# Side-chain changes in an antibody Fv directed at a NifU family protein

The target is a NifU family protein from Nannocystaceae: MLDGEALIERVREVLAECRPMIQQDGGDLHLLDIKDDIVHVALSGNCIGCPSSQATLKQGIEKRLRLRIPQIKGVASPQLQ

The starting Fv, with each chain numbered sequentially, is: VH: QVQLVQSGAEVKKPGASVKVSCKASGYTSTDYVIHWVRQAPGQGLEWIGKILYDSGTAHFNQKFEDRATLTVDRSTSTVYMELSSLRSEDTAVYYCAKEFEGAMGYWGQGTTVTVSS VL: DIQMTQSPSSLSASVGDRVTITCRTSGNIYYVLAWYQQKPGKAPKLLIYNAKNLADAVPSRFSGSGSGTDYTLTISSLQPEDFATYYCQHYYSKPPTFGGGTKVEIK

Every structure and effect reported here is computationally predicted rather than measured.

## Round 1: light tyrosine 30 to glutamate, tyrosine 31 to threonine and asparagine 53 to tyrosine

The main point about these changes is that together they weaken the predicted interaction. Light Glu30 keeps the packing against target Pro78 but not Gln79, while light Thr31 leaves target Pro78 and only grazes Leu32. Light Tyr53 gains packing and a backbone hydrogen bond at target Leu32, apparently too little to replace the lost rings. The starting design remains the baseline.

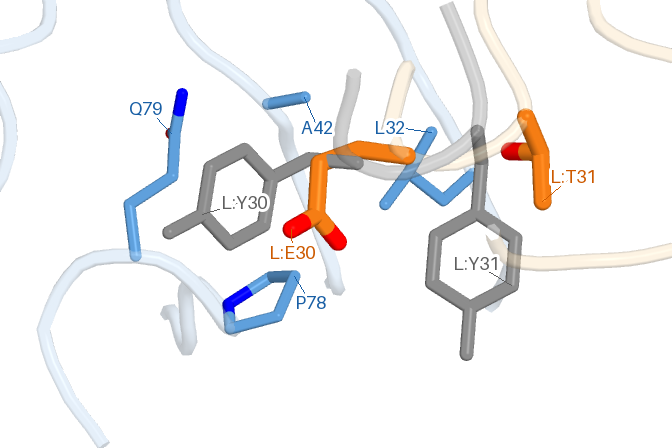
Light tyrosine 30 to glutamate and tyrosine 31 to threonine near target Leu32, Pro78 and Gln79, with old side chains gray, new ones orange and target residues blue. Only one of the repeated predictions is pictured each time, with dashes for its possible hydrogen bonds; the text follows the consensus of the predictions, so the two can differ.

## Round 2: light asparagine 53 to phenylalanine

The phenylalanine variant seems, in prediction, to bind more strongly than the baseline. Asparagine scarcely reaches target Leu31 and Leu32, whereas the ring rests against them. Covering these nonpolar residues probably outweighs the loss of packing between light Tyr31 and target Pro78. The change is carried forward.

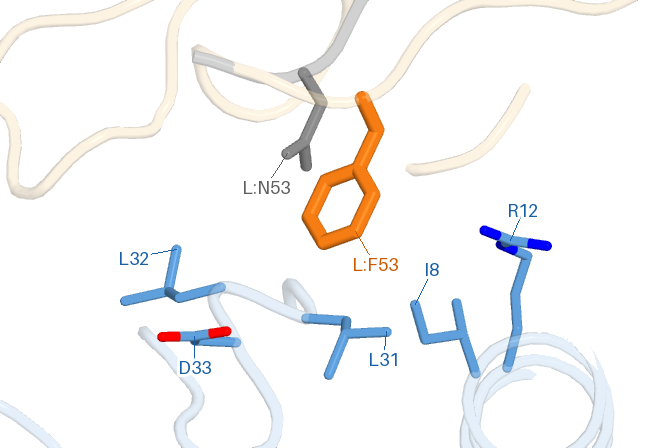
Light asparagine 53 to phenylalanine beside target Leu31 and Leu32.

## Round 3: heavy leucine 52 to serine

Once serine is introduced here, the modelled interaction weakens. Leucine lies against target Gln23 and Gln24, but serine makes no lasting contact, and heavy Ser55 and Thr57 lose their hydrogen bonds to Gln24. The leucine, which is retained, may hold that glutamine in place for its polar partners.

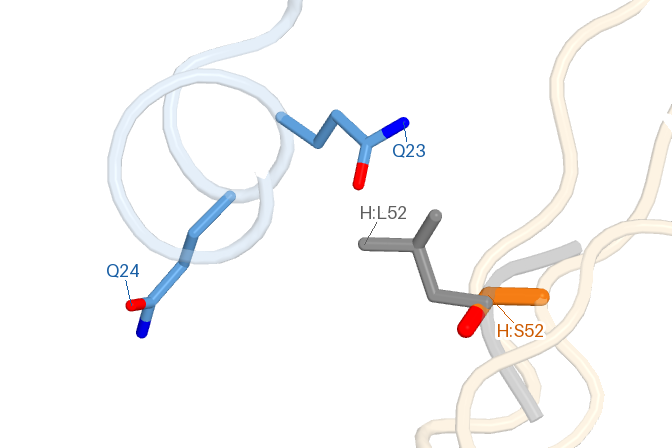
Heavy leucine 52 to serine beside target Gln23 and Gln24.

## Round 4: heavy serine 55 to threonine and glycine 102 to threonine, light asparagine 50 to serine

Given these changes, the binder is expected to bind worse. Heavy Thr102 gains a hydrogen bond to target His30, and light Ser50 preserves the bond to the target Leu31 backbone. However, hydrogen bonds disappear between heavy position 55 and target Gln24, heavy Glu99 and target Gln23, and light Tyr92 and target Gly45. These scattered losses suggest a shifted fit, and the baseline stands.

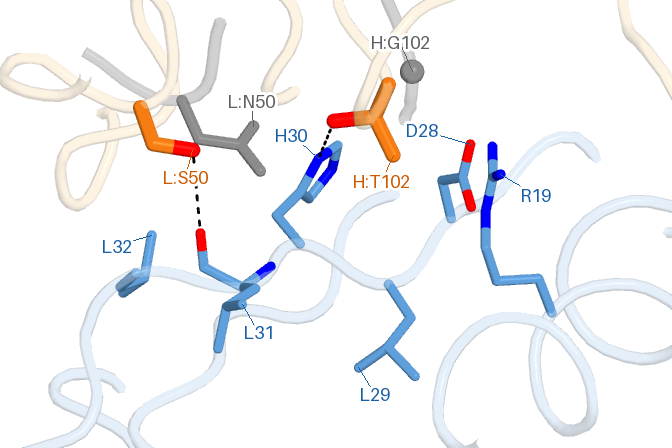
Heavy glycine 102 to threonine and light asparagine 50 to serine near target His30 and Leu31.

## Round 5: heavy aspartate 31 to glutamine and leucine 52 to phenylalanine, light tyrosine 30 to serine

Predicted binding strength for this variant is lower than for the baseline. Heavy Phe52 packs against target Gln23 but no longer Gln24, and light Ser30 gives up the packing against target Pro78 and Gln79. Heavy Gln31, like aspartate, only brushes target Pro20. Either loss of packing could explain the result, and nothing is kept.

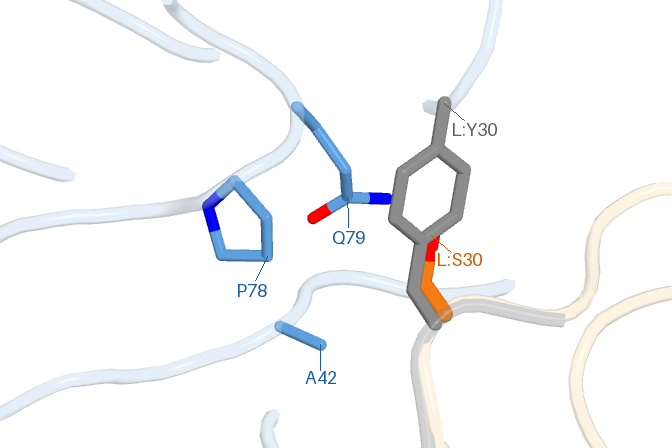
Light tyrosine 30 to serine near target Ala42, Pro78 and Gln79.

## Round 6: heavy glutamate 101 to valine

What matters about this change is that it greatly weakens the predicted interaction. Glutamate lies along target Arg12, with which it forms a salt bridge in the starting model. Valine makes only glancing contact with target Arg12, Arg19 and His30, and probably lacks the reach and charge that suit this basic patch. Glutamate stays.

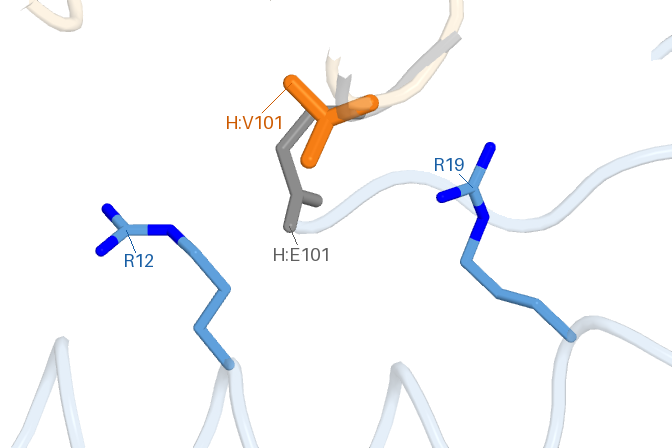
Heavy glutamate 101 to valine near target Arg12 and Arg19.

## Round 7: heavy glutamate 99 to histidine and glycine 102 to glutamate, light tyrosine 30 to histidine

This variant appears, as modelled, to bind far less strongly than the baseline. Heavy His99 hydrogen bonds to target Asp28 but forfeits the salt bridge to Arg19 and the bond to Gln23, while heavy Glu101 stops packing against target Arg12. Heavy Glu102 gains contacts with target His30 and Leu31, and light His30 preserves the tyrosine's packing. Disruption around the target arginines is thus a plausible cause, and the set is dropped.

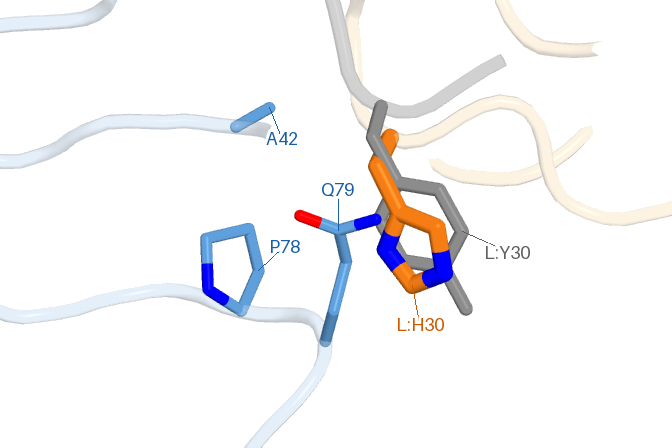
Light tyrosine 30 to histidine beside target Pro78 and Gln79.

## Round 8: heavy valine 33 to aspartate, light valine 32 to isoleucine and phenylalanine 53 to methionine

With these changes in place, the computed interaction weakens. Light Ile32 extends its packing from target His30 to Ala42 and Ser44, but light Met53 only skims the leucines that phenylalanine covers. Heavy Asp33 finds no stable partner, and heavy Leu52 comes away from target Gln23 and Gln24. The losses seem to outweigh the gains, and the baseline is unchanged.

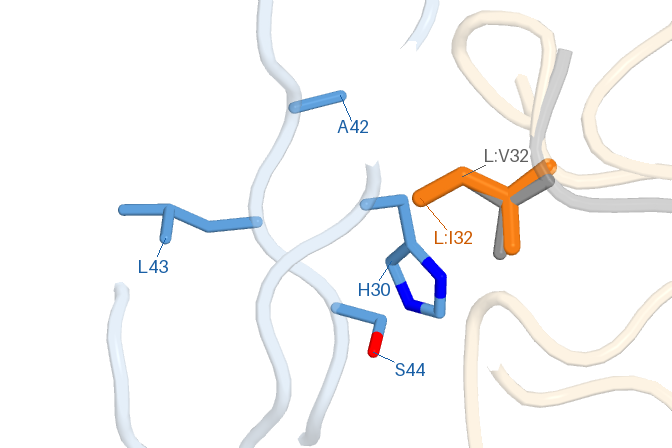
Light valine 32 to isoleucine near target His30, Ala42 and Ser44.

## Round 9: light tyrosine 30 to phenylalanine, asparagine 50 to phenylalanine and serine 93 to threonine

If the binder receives these changes, it is predicted to bind far worse. It cannot be placed reliably on the target, so no new contacts explain the outcome. One possibility is that light Phe50 cannot replace the asparagine's hydrogen bond to the target Leu31 backbone. None of the changes is adopted.

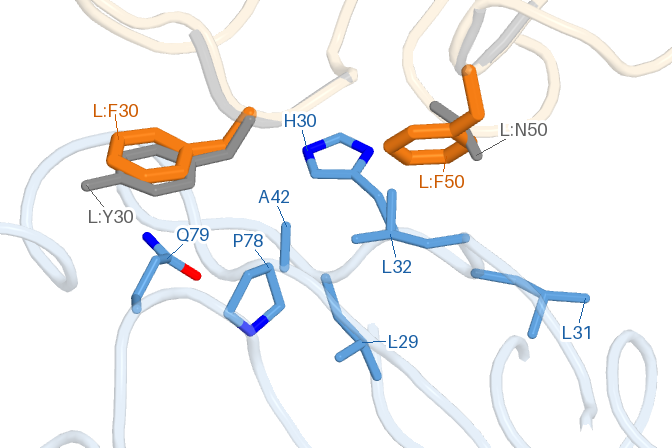
Light tyrosine 30 to phenylalanine and asparagine 50 to phenylalanine, overlaid on the earlier pose near target Leu31, Pro78 and Gln79.

## Round 10: heavy aspartate 31 to tyrosine, aspartate 54 to asparagine and serine 55 to threonine

Computed binding strength for this variant is higher than for the baseline. Heavy Tyr31 settles against target Pro20, which aspartate hardly reaches, and hydrogen bonds to Gln23. Heavy Thr55 keeps the bond to target Gln24 and adds packing, while heavy Asn54 has no persistent contact. Aromatic rings pair well with proline, but no change is isolated, and Thr55 lacks these contacts in round 4. All three enter the baseline.

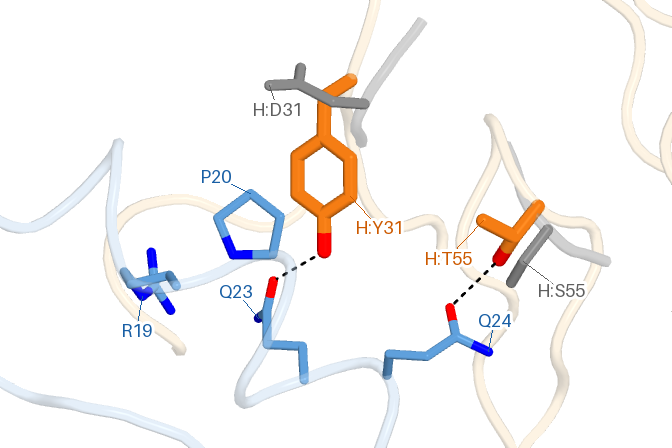
Heavy aspartate 31 to tyrosine and serine 55 to threonine near target Pro20, Gln23 and Gln24.

## Round 11: heavy tyrosine 31 to glutamate, light tyrosine 92 to lysine

The essential effect of this pair is a weaker predicted interaction. Heavy Glu31 loses the packing against target Pro20 and the bond to Gln23. Light Lys92 retains the main-chain bond to target Gly45 but loses the contacts with Ser44, Ile48 and Gln79. Flexible charged side chains seem poor substitutes for these rings, and both tyrosines remain.

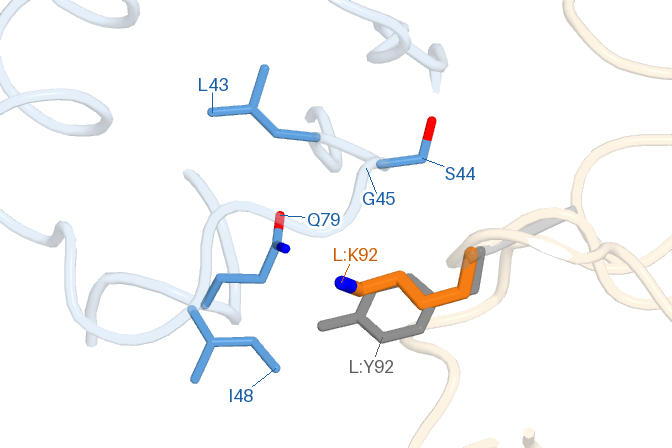
Light tyrosine 92 to lysine near target Ser44, Gly45, Ile48 and Gln79.

## Round 12: heavy glutamate 99 to aspartate and phenylalanine 100 to tyrosine

The prediction suggests that this variant binds more strongly than the baseline. Heavy Asp99 keeps the salt bridge to target Arg19, remains near the like-charged Asp28 and loses the bond to Gln23. Heavy Tyr100, like phenylalanine, merely grazes target Arg12. These contacts do not explain the gain, although a new backbone hydrogen bond between heavy Glu101 and target His30 hints at a better seated loop. Both changes are carried forward.

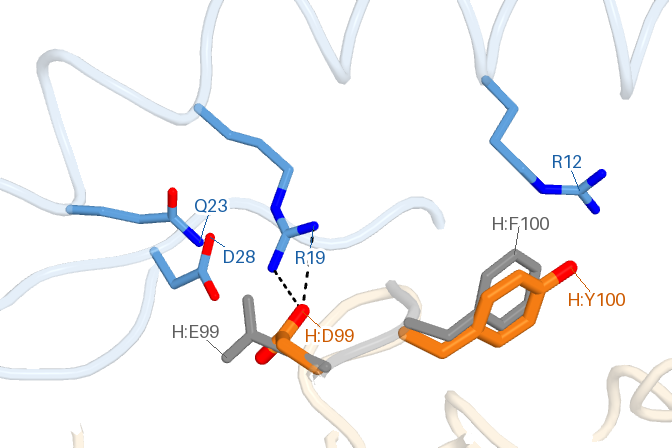
Heavy glutamate 99 to aspartate and phenylalanine 100 to tyrosine near target Arg12, Arg19 and Asp28.

## Round 13: heavy tyrosine 31 to tryptophan and glycine 102 to isoleucine, light tyrosine 31 to proline

Once these changes are made, the predicted interaction weakens sharply. No dependable arrangement of the complex emerges, so the cause is uncertain. Isoleucine may crowd target Arg19, Asp28 and His30, proline may distort the loop facing target Leu32, or tryptophan may fit poorly at target Pro20. The baseline stands.

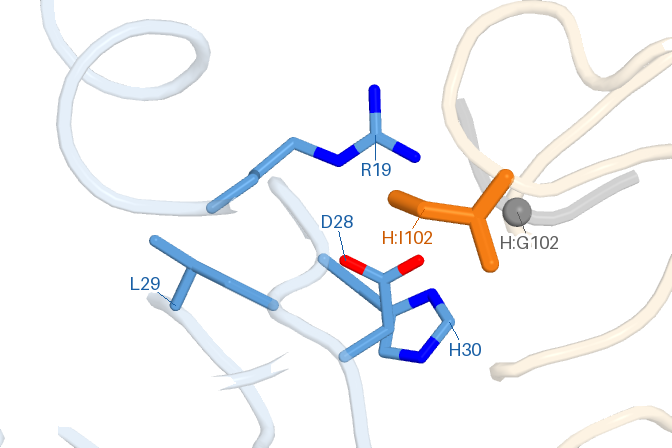
Heavy glycine 102 to isoleucine with target Arg19, Asp28 and His30.

## Round 14: light asparagine 50 to tyrosine

Given tyrosine here, the binder is expected to bind far worse. Asparagine hydrogen bonds to the target Leu31 backbone, whereas the variant has no trustworthy placement. Together with round 9, this single change suggests that a ring does not fit so close to the target's main chain. Asparagine is retained.

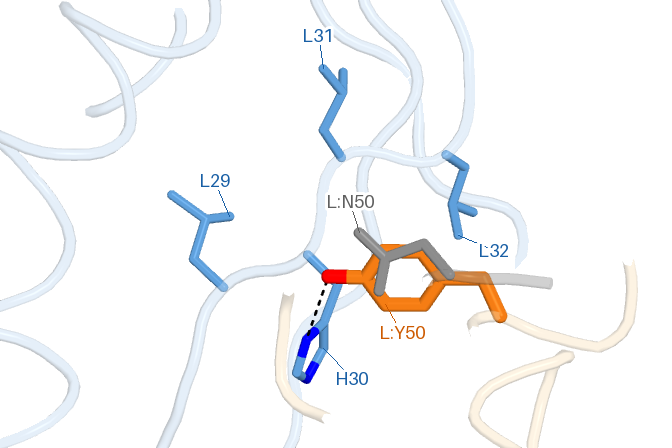
Light asparagine 50 to tyrosine with target His30, Leu31 and Leu32.

## Round 15: heavy threonine 57 to asparagine and aspartate 99 to glutamate, light tyrosine 92 to phenylalanine

Modelled binding strength for this variant falls below that of the baseline. Heavy Glu99 regains the bond to target Gln23, but heavy positions 55 and 57 lose theirs to target Gln24, and heavy His59 releases the Gln23 backbone. Light Phe92 still packs against target Ile48 but has no hydroxyl for Gln79. The thinner hydrogen bond network may be responsible, and the changes are discarded.

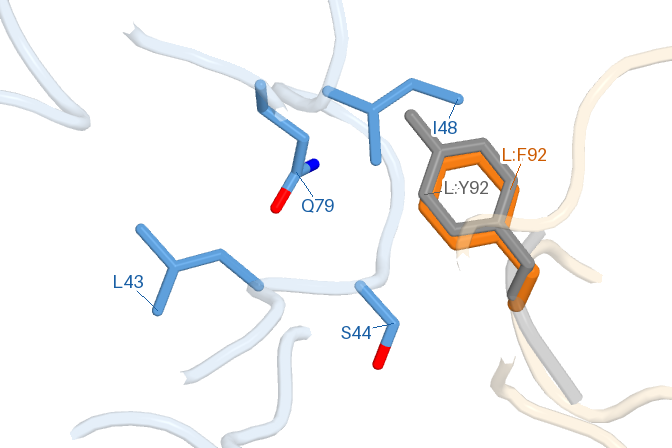
Light tyrosine 92 to phenylalanine near target Ser44, Ile48 and Gln79.

## Round 16: light tyrosine 30 to arginine

The point to note about arginine here is that it weakens the predicted interaction. Both side chains lie against target Pro78 and Gln79, so the contacts offer no clear reason. A rigid ring may simply suit this surface better than a flexible, charged chain. Tyrosine stays.

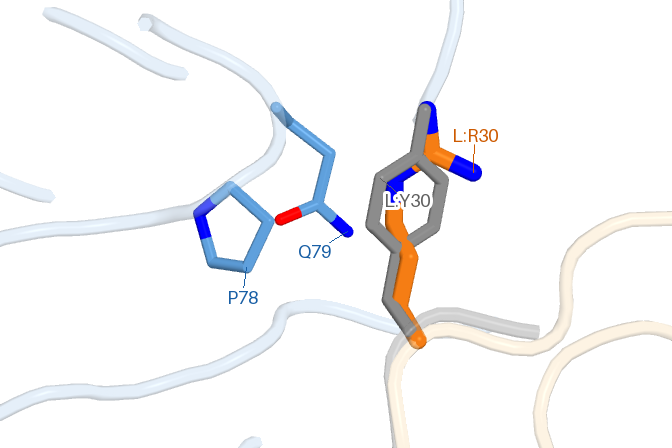
Light tyrosine 30 to arginine beside target Pro78 and Gln79.

## The accumulated changes

The best design combines the changes of rounds 2, 10 and 12. Its interface is modelled with confidence, and it is predicted to bind far better than the starting Fv.

Its sequence is: VH: QVQLVQSGAEVKKPGASVKVSCKASGYTSTYYVIHWVRQAPGQGLEWIGKILYNTGTAHFNQKFEDRATLTVDRSTSTVYMELSSLRSEDTAVYYCAKDYEGAMGYWGQGTTVTVSS VL: DIQMTQSPSSLSASVGDRVTITCRTSGNIYYVLAWYQQKPGKAPKLLIYNAKFLADAVPSRFSGSGSGTDYTLTISSLQPEDFATYYCQHYYSKPPTFGGGTKVEIK

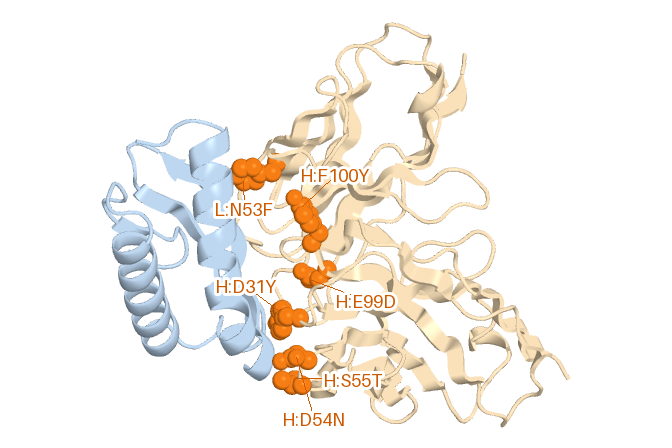
The final complex, with the target pale blue, the binder pale orange and side chains that differ from the start as orange spheres.

## What the predictions favor

The predictions favor aromatic rings over the target's nonpolar patches. The clearest case is light Phe53 on target Leu31 and Leu32, followed by light Tyr30 on target Pro78. Combined changes also support heavy Tyr31 on target Pro20, light Tyr31 on target Leu32 and light Tyr92 on target Ile48.

Acidic side chains are favored opposite the target arginines, with heavy Asp99 facing Arg19 and heavy Glu101 facing Arg12. Target Gln23 and Gln24 appear best served by packing from heavy Leu52, surrounded by hydrogen bonds from heavy Tyr31, Thr55, Thr57 and His59.

The predictions disfavor a ring in place of the small, polar light Asn50, serine at heavy 52, valine at heavy 101 and arginine at light 30. Every replacement of heavy Gly102 also accompanies weaker predicted binding, although never as a lone change, so glycine remains the cautious choice there.